A methionine on a helix sits in the middle of this binding site, with hydrophobic side chains beside it and acidic ones around the rim. It belongs to a carrier domain-containing protein from Streptomyces, and the binder is a nanobody. Every structure described here, and every gain, loss or tie, is a computational estimate and not a measurement.

Target sequence: MNEINSVEDLCALIQSRITWARGEEPQTLAPDTPLLESGLLDSLAIMEIVAALDKQAGVELPETEIVAANFRTPLALWAVVQAAPRGAQA

Starting nanobody: QVQLVESGGGLVQAGGSLRLSCAASGFIFSINAMAWFRRAPGKEREFVAAIDWSGGRTYYADSVKGRFTISRDHAKNTVSLQMNSLRPEDTAVYYCAALRLLVSSSSPPEISLYWGQGTRVTVSA

Here is the predicted structure of the unmutated complex.
């Protein structure tokens, strides 16, 4: 399982947690892709992304950072991920 | 505000079972998902399981798949976690969480995350 080392890695992680319509190809996400206003993320997807960051990236987002501003685009979330303390090393 | 109250924790021997419950009250409209997290003493937060409010979709941490089942009771605004085949490494304080997501065309999106006080689970060898 790859570490999250770039905004592109984060885009792939987010894409993997979106529920896509039956028969539709998953949308390729860009760093500026709207995630909330577009309806791409729902509440369960947000929970899955938080869990995946905990496990795959070793990044525990502070509860205060689980807010709409940080989930609007992959780039916004990436900024928070870069700022967060890494698991056991933090 | 939303209040979450966990119950059902306790002491159990390895191999045993417990059922945790989380009751949601207060202004609960637009709660879209509920989840369980746990924290063992001196350890980081660990996700356990989540369920969407409709009850149709669930997600589990690999460490609990096949042993734990999350479910909801529509009539009582509760979410339960059935924990089977318990192991000493499952010892932790278990926290219920609820997430509200509001998206509209006329205002910025909002995410609100609510937490319960926790219920302690101890699994002895």
């Amino acid at each position: 399982m790859n570490e999250i080392n770039s905004v592109e890695d984060l885009c792939a992680l987010i894409q993997s947690r979106i529920t896509w319509a039956r028969g539709e190809e998953p949308q390729t996400l860009a760093p500026d892709t709207p995630l909330l206003e577009s309806g791409l993320l729902d509440s369960l997807a947000i929970m899955e992304i938080v869990a995946a960051l905990d496990k795959q990236a070793g990044v525990e987002l502070p509860e205060t950072e689980i807010v709409a501003a940080n989930f609007r685009t992959p780039l916004a979330l990436w900024a928070v991920v870069q700022a967060a303390p890494r698991g056991a090393q933090a | 505000q939303v209040q979450l109250v966990e119950s059902g924790g306790g002491l159990v021997q390895a191999g045993g079972s417990l059922r945790l419950s989380c009751a949601a009250s207060g202004f609960i409209f637009s709660i879209n998902a509920m989840a369980w997290f746990r924290r063992a003493p001196g350890k980081e937060r660990e996700f356990v399981a989540a369920i969407d409010w409709s009850g149709g979709r669930t997600y589990y941490a690999d460490s609990v798949k096949g042993r734990f089942t999350i479910s909801r009771d529509h009539a009582k605004n509760t979410v339960s976690l059935q924990m089977n085949s318990l192991r000493p490494e499952d010892t932790a304080v278990y926290y219920c969480a609820a997430l509200r997501l509001l998206v509209s065309s006329s205002s910025p999106p909002e995410i609100s995350l609510y937490w319960g006080q926790g219920t302690r689970v101890t699994v002895s060898a």

Residues are numbered sequentially along each chain, not by an antibody scheme. At the start, the binder's A35 and L99 rest against that methionine, M47. CDR1 meets the target's S43, CDR2 lies by its L44 and E48, and CDR3 covers a largely hydrophobic patch around its I46 and I66. Each trial modifies the best design so far and is compared with it.

What happens with I111→W in CDR3?

The modelled interface deteriorates sharply. The binder's isoleucine nestles among the target's L36, I46, I66, V67, A68 and F71. Tryptophan keeps most of these neighbors but loses L36, while the binder's L99 parts from target M47 and its L101 from target D42. The large ring probably fits this pocket poorly and displaces the loop.

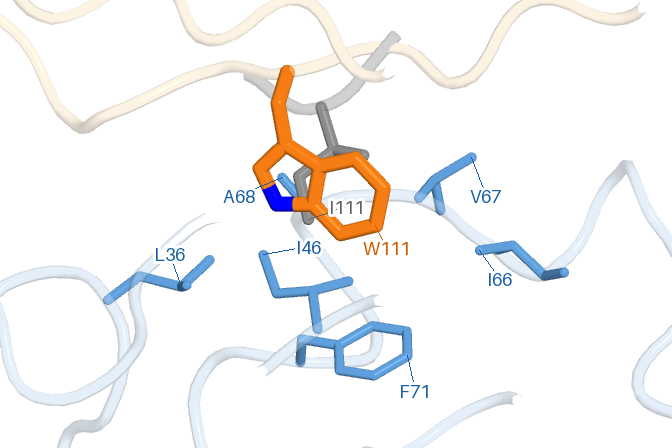
I111→W is shown with target L36, I46, I66, V67, A68 and F71, with the old side chain gray, the new one orange and target residues blue. The close-ups each come from a single predicted structure, whose polar contacts are dashed; the description keeps to bonds found in a majority of the models.

How does the CDR2 pair R57→F/Y59→K fare?

It ranks about level with the start and is not kept. The binder's R57 hydrogen bonds to target T19, forms a salt bridge with D42 and lies against L44, whereas phenylalanine only grazes L44. Lysine at 59 retains tyrosine's contact with target E48 and adds a salt bridge to it. Loss and gain may cancel, or both may matter little.

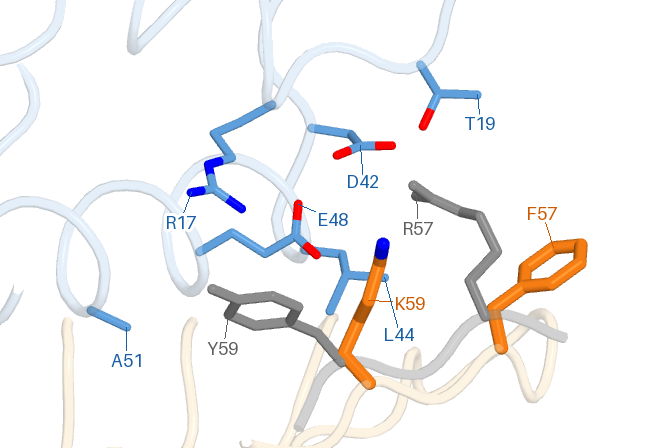
R57→F/Y59→K is shown with target residues including T19, D42, L44 and E48.

What about N32→S/I111→S, in CDR1 and CDR3?

The pair is strongly disfavored by the calculation. Beforehand, the binder's N32 touches target S43 and its I111 fills the hydrophobic pocket. Afterward the nanobody cannot be placed reliably, so there are no new contacts to read. A small polar serine in that pocket is a plausible cause, but the trial does not separate the swaps.

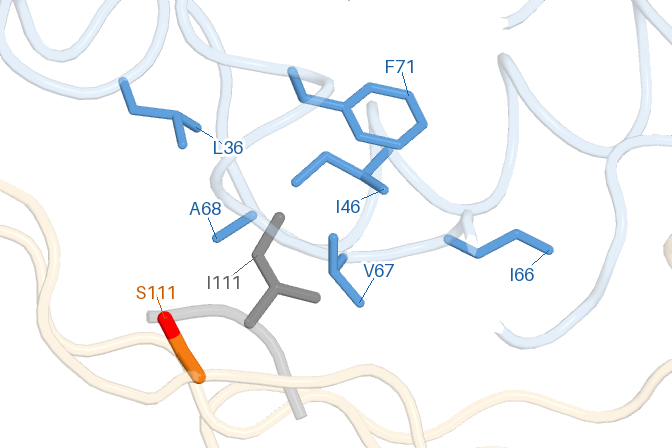
I111→S is shown with target L36, I46, I66, V67, A68 and F71.

What does R57→S do on its own?

The ranking hardly moves, and the start remains the best design so far. Serine gives up arginine's bonds to target T19 and D42 and just brushes L44. With no other swap to compensate, this suggests those polar links add little, perhaps because water can satisfy the same groups.

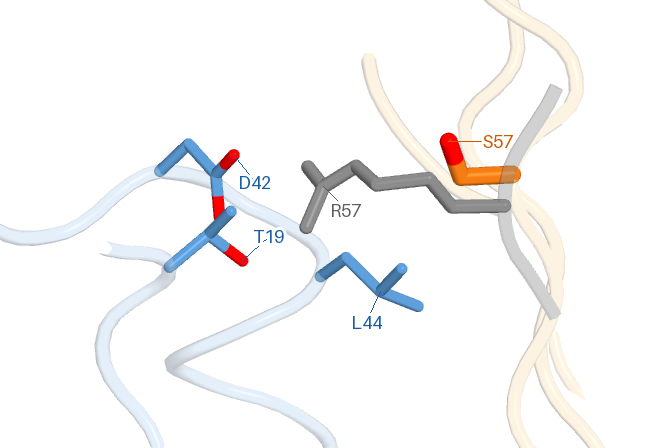
R57→S is shown near target T19, D42 and L44.

Where does V103→I, in CDR3, rank?

It ties with the start, so valine stays. The binder's V103 is only just within reach of target L36 and E37, and isoleucine, one carbon larger, settles against L36. Extra packing at this edge of the patch seems to count for little.

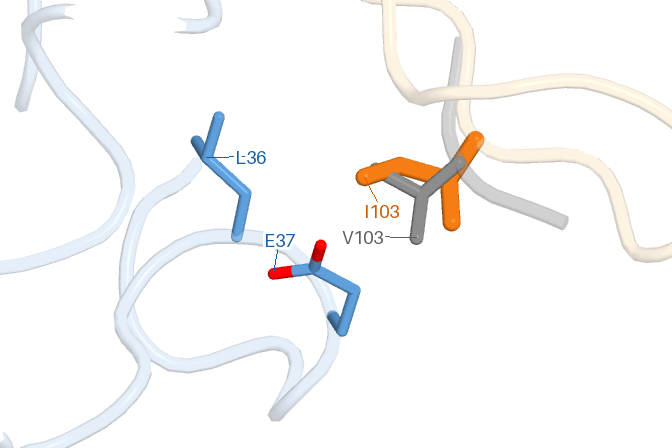
V103→I is shown beside target L36 and E37.

What comes of A33→T/D52→N, in CDR1 and CDR2?

The modelled interface improves, and both swaps are carried forward. Alanine at 33 touches only target S43. Threonine lies against S43, L44 and M47, and hydrogen bonds to S43 and the backbone of L44. The binder's framework residue F37 also comes into contact with target M47. At 52, aspartate's faint contact with target L44 gives way to an asparagine with no lasting partner.

Threonine's hydroxyl and methyl groups seem well matched to this partly polar, partly hydrophobic end of the helix. Removing a negative charge near an acidic target could help too, so neither swap can take sole credit.

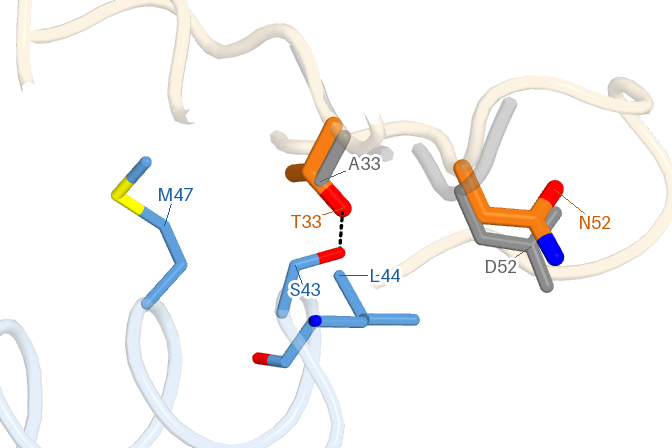
A33→T/D52→N is shown with target S43, L44 and M47.

How does the calculation treat T33→I/L99→I, in CDR1 and CDR3?

This design ranks far lower and yields no trustworthy model of the complex. Isoleucine lacks the hydroxyl that the binder's T33 offers for hydrogen bonding. At 99, where leucine rests on target S43, I46 and M47, it moves the side chain's branch closer to the backbone. Either change could spoil the fit against the helix.

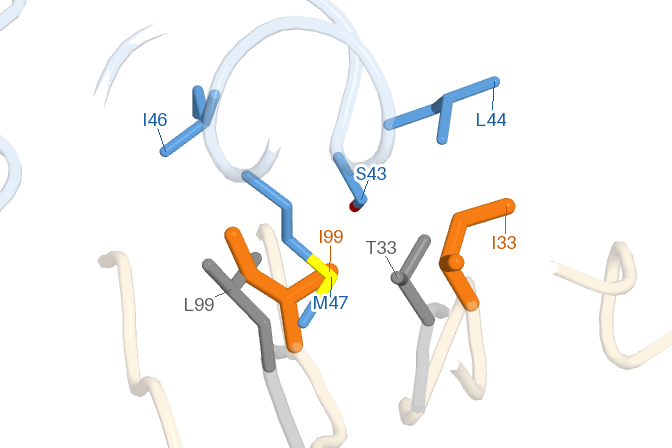
T33→I/L99→I is shown with target S43, L44, I46 and M47.

And T33→S alone?

The result is essentially unchanged, and threonine stays. Serine keeps the hydrogen bond to target S43 but loses threonine's other contacts. Target M47 trades the binder's F37 for its L113, and the binder's W115 loses a hydrogen bond to target E63. A small side chain with a hydroxyl appears sufficient at 33.

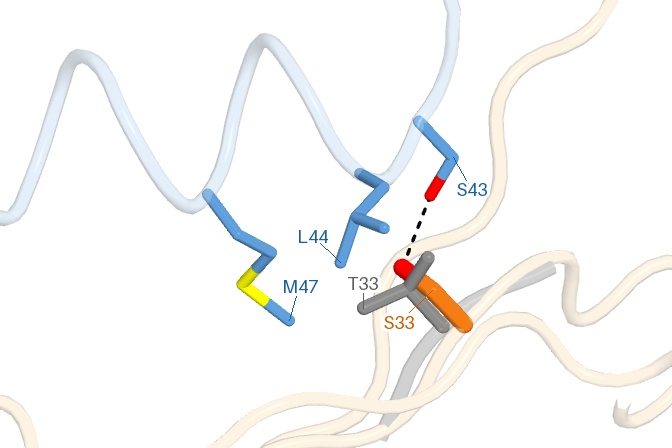
T33→S is shown beside target S43, L44 and M47.

What is the effect of Y59→A in CDR2?

The swap is favored by the calculation and joins the best design so far. Alanine still touches target E48, as tyrosine does. Elsewhere, the binder's F37 gains target A51 and its L113 gains M47, while its L99 leaves M47 and its W115 loses the hydrogen bond to E63. Removing the ring may let the nanobody sit differently, but these mixed changes do not clearly explain the gain.

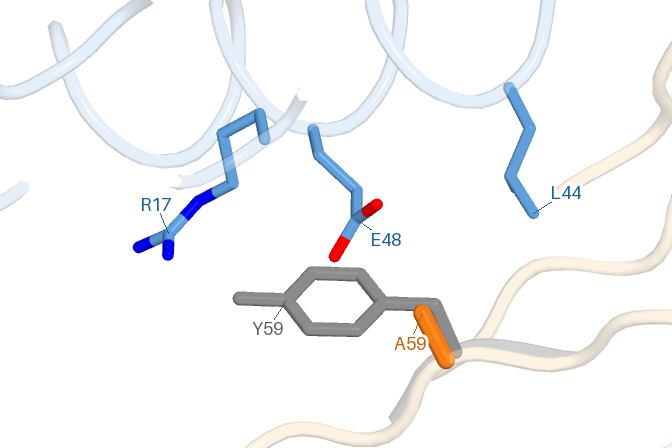
Y59→A is shown with target R17, L44 and E48.

How does R57→H compare on this new background?

It comes out about even and is set aside. Histidine makes only glancing contact with target L44 and replaces neither of arginine's bonds to T19 and D42. Those bonds again look dispensable.

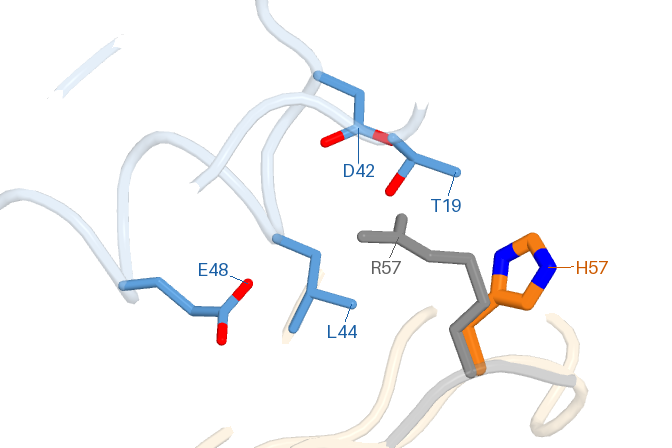
R57→H is shown with target T19, D42, L44 and E48.

What follows from G55→S, in the same loop?

The modelled interface holds steady, and glycine is retained. Neither residue has a persistent contact with the target, and the loop apparently accepts a small side chain here.

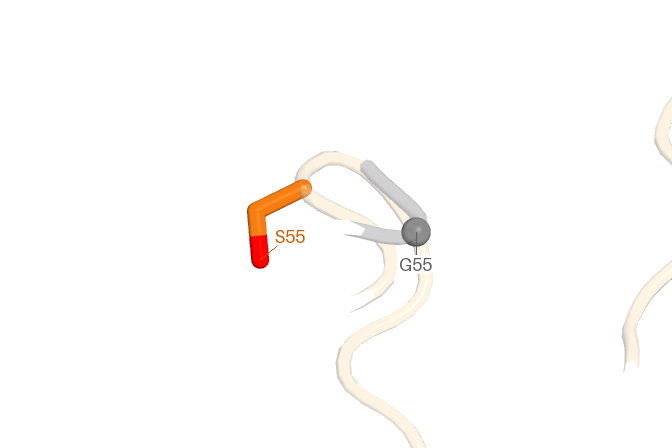
G55→S is shown with no target residue close enough to be drawn.

Where does R57→T/I111→A land?

It ranks lower than the best design so far. Threonine at 57 stays against target L44 without the bonds to T19 and D42. Alanine at 111 reaches only target V67 and A68, letting go of L36, I46, I66 and F71, though the binder's V103 picks up L36. Since other swaps at 57 are neutral, the underfilled pocket is the likelier cause, but it is not tested alone.

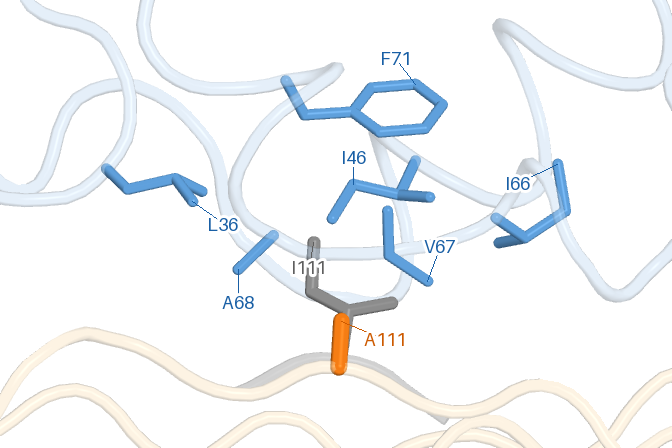
I111→A is shown with target L36, I46, I66, V67, A68 and F71.

What does the aromatic swap R57→Y bring?

The calculation has no real preference, so arginine remains. Tyrosine merely skims target L44, and its hydroxyl does not take over the links to T19 or D42. Large and small side chains seem equally acceptable here.

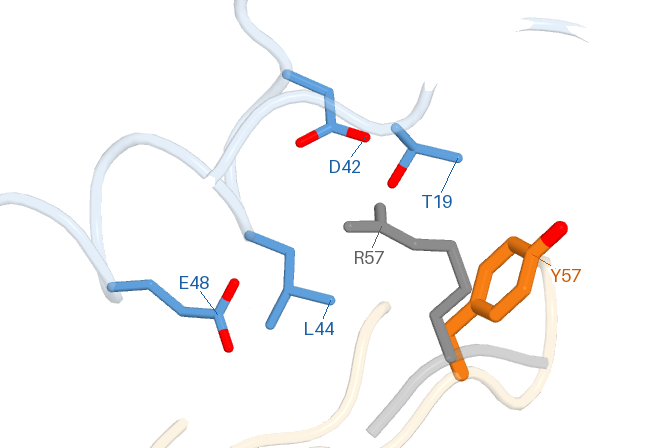
R57→Y is shown near target T19, D42, L44 and E48.

What if the swaps are R57→D/V103→I?

The ranking is much the same, and neither is kept. The binder's I103 again meets target L36, while its D57 loses arginine's polar bonds and scarcely reaches target L44. As V103→I alone is neutral in the earlier trial, even a reversed charge at 57 appears tolerated, perhaps because the short aspartate stays clear of target D42.

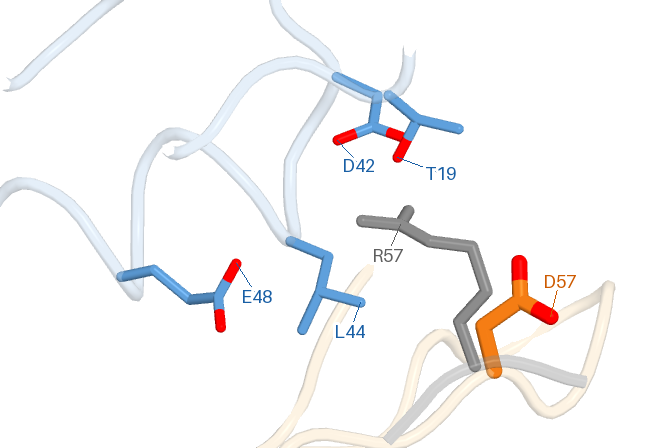
R57→D is shown with target T19, D42, L44 and E48.

How does A97→E, at the base of CDR3, turn out?

The modelled interface deteriorates. Alanine hardly reaches target M47, whereas glutamate presses against it. The binder's L99 regains M47 and its W115 the hydrogen bond to E63, but its F37, I111 and L113 lose target A51, L36 and M47, respectively. The binder's E44 also ends up near the like-charged target E60. Placing a carboxylate against a hydrophobic methionine probably costs more than the closer contact returns.

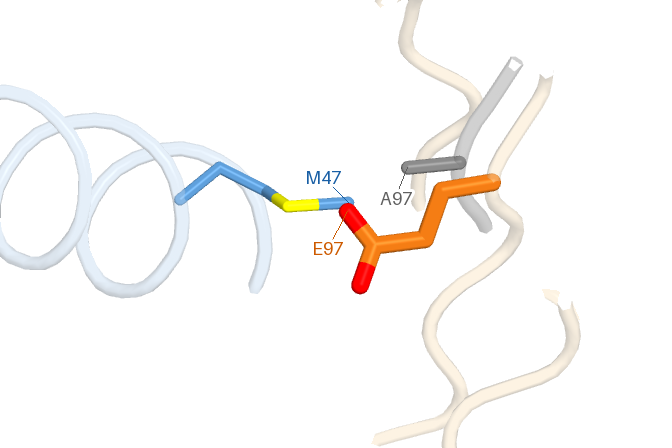
A97→E is shown beside target M47.

What happens with L113→F, farther along CDR3?

This design ranks higher, and the swap is carried forward. Leucine touches target M47 and I66, and phenylalanine keeps both while extending to E63. The broad, flat ring probably covers this surface more fully, and it does so without disturbing other contacts.

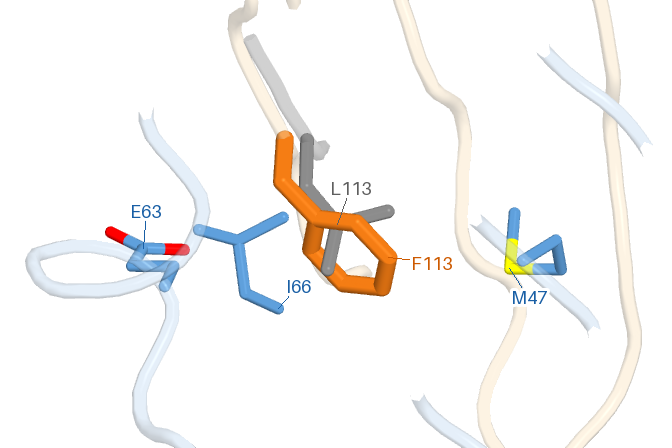
L113→F is shown with target M47, E63 and I66.

What is the result of I111→V/F113→W?

The pair is heavily disfavored by the calculation. Valine, although just one carbon smaller than isoleucine, holds only target V67 and A68. Tryptophan keeps target M47 and I66 and adds a hydrogen bond to the I66 backbone, but loses E63. The binder's L99 regains target M47, yet its T33 and A35 come away from M47 and its N32 from S43. An underfilled pocket, a bulky ring shifting the nanobody, or both could be responsible.

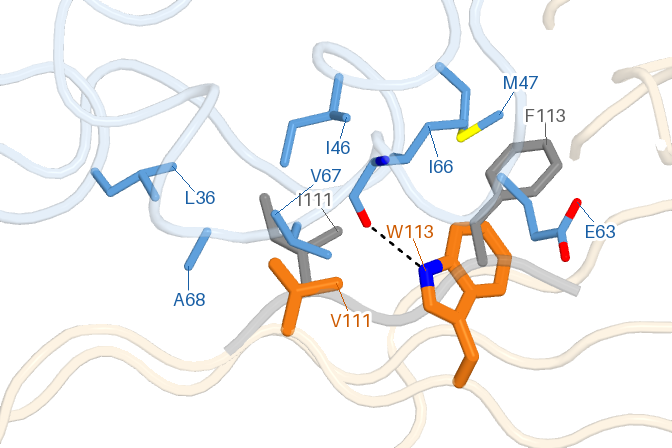
I111→V/F113→W is shown with target L36, I46, M47, E63, I66, V67 and A68.

Which design ranks highest overall?

It is the one carrying A33→T/D52→N/Y59→A/L113→F, which ranks far higher than the start and has a confidently predicted interface.

Final nanobody: QVQLVESGGGLVQAGGSLRLSCAASGFIFSINTMAWFRRAPGKEREFVAAINWSGGRTAYADSVKGRFTISRDHAKNTVSLQMNSLRPEDTAVYYCAALRLLVSSSSPPEISFYWGQGTRVTVSA

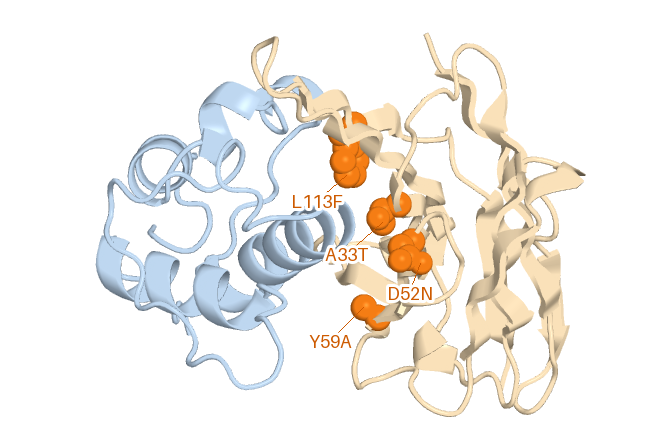
The final complex is shown with the target pale blue, the binder pale orange and the side chains of A33→T/D52→N/Y59→A/L113→F as orange spheres.

What does this target want from a binder?

The predictions favor closely fitted hydrophobic side chains over target M47 and the neighboring pocket. Isoleucine is preferred at binder position 111, where every design with a replacement ranks lower, though only tryptophan is tried alone. Phenylalanine is favored over leucine at 113. Near target S43, a small hydroxyl-bearing residue at 33 does well in combination with N52, and alanine outranks tyrosine at 59.

The binder's A35, F37, F47, L99, L101 and P109 complete the modelled packing, and its R39 and R45 form salt bridges with target E60 and D54, but no trial isolates their contributions. Binder positions 55, 57 and 103 appear tolerant of the swaps tried, despite the polar bonds that R57 makes.

The predictions argue against a much bulkier residue at 111, probably against a smaller or polar one there, and against glutamate at 97 beside target M47. They also disfavor the combinations T33→I/L99→I and I111→V/F113→W.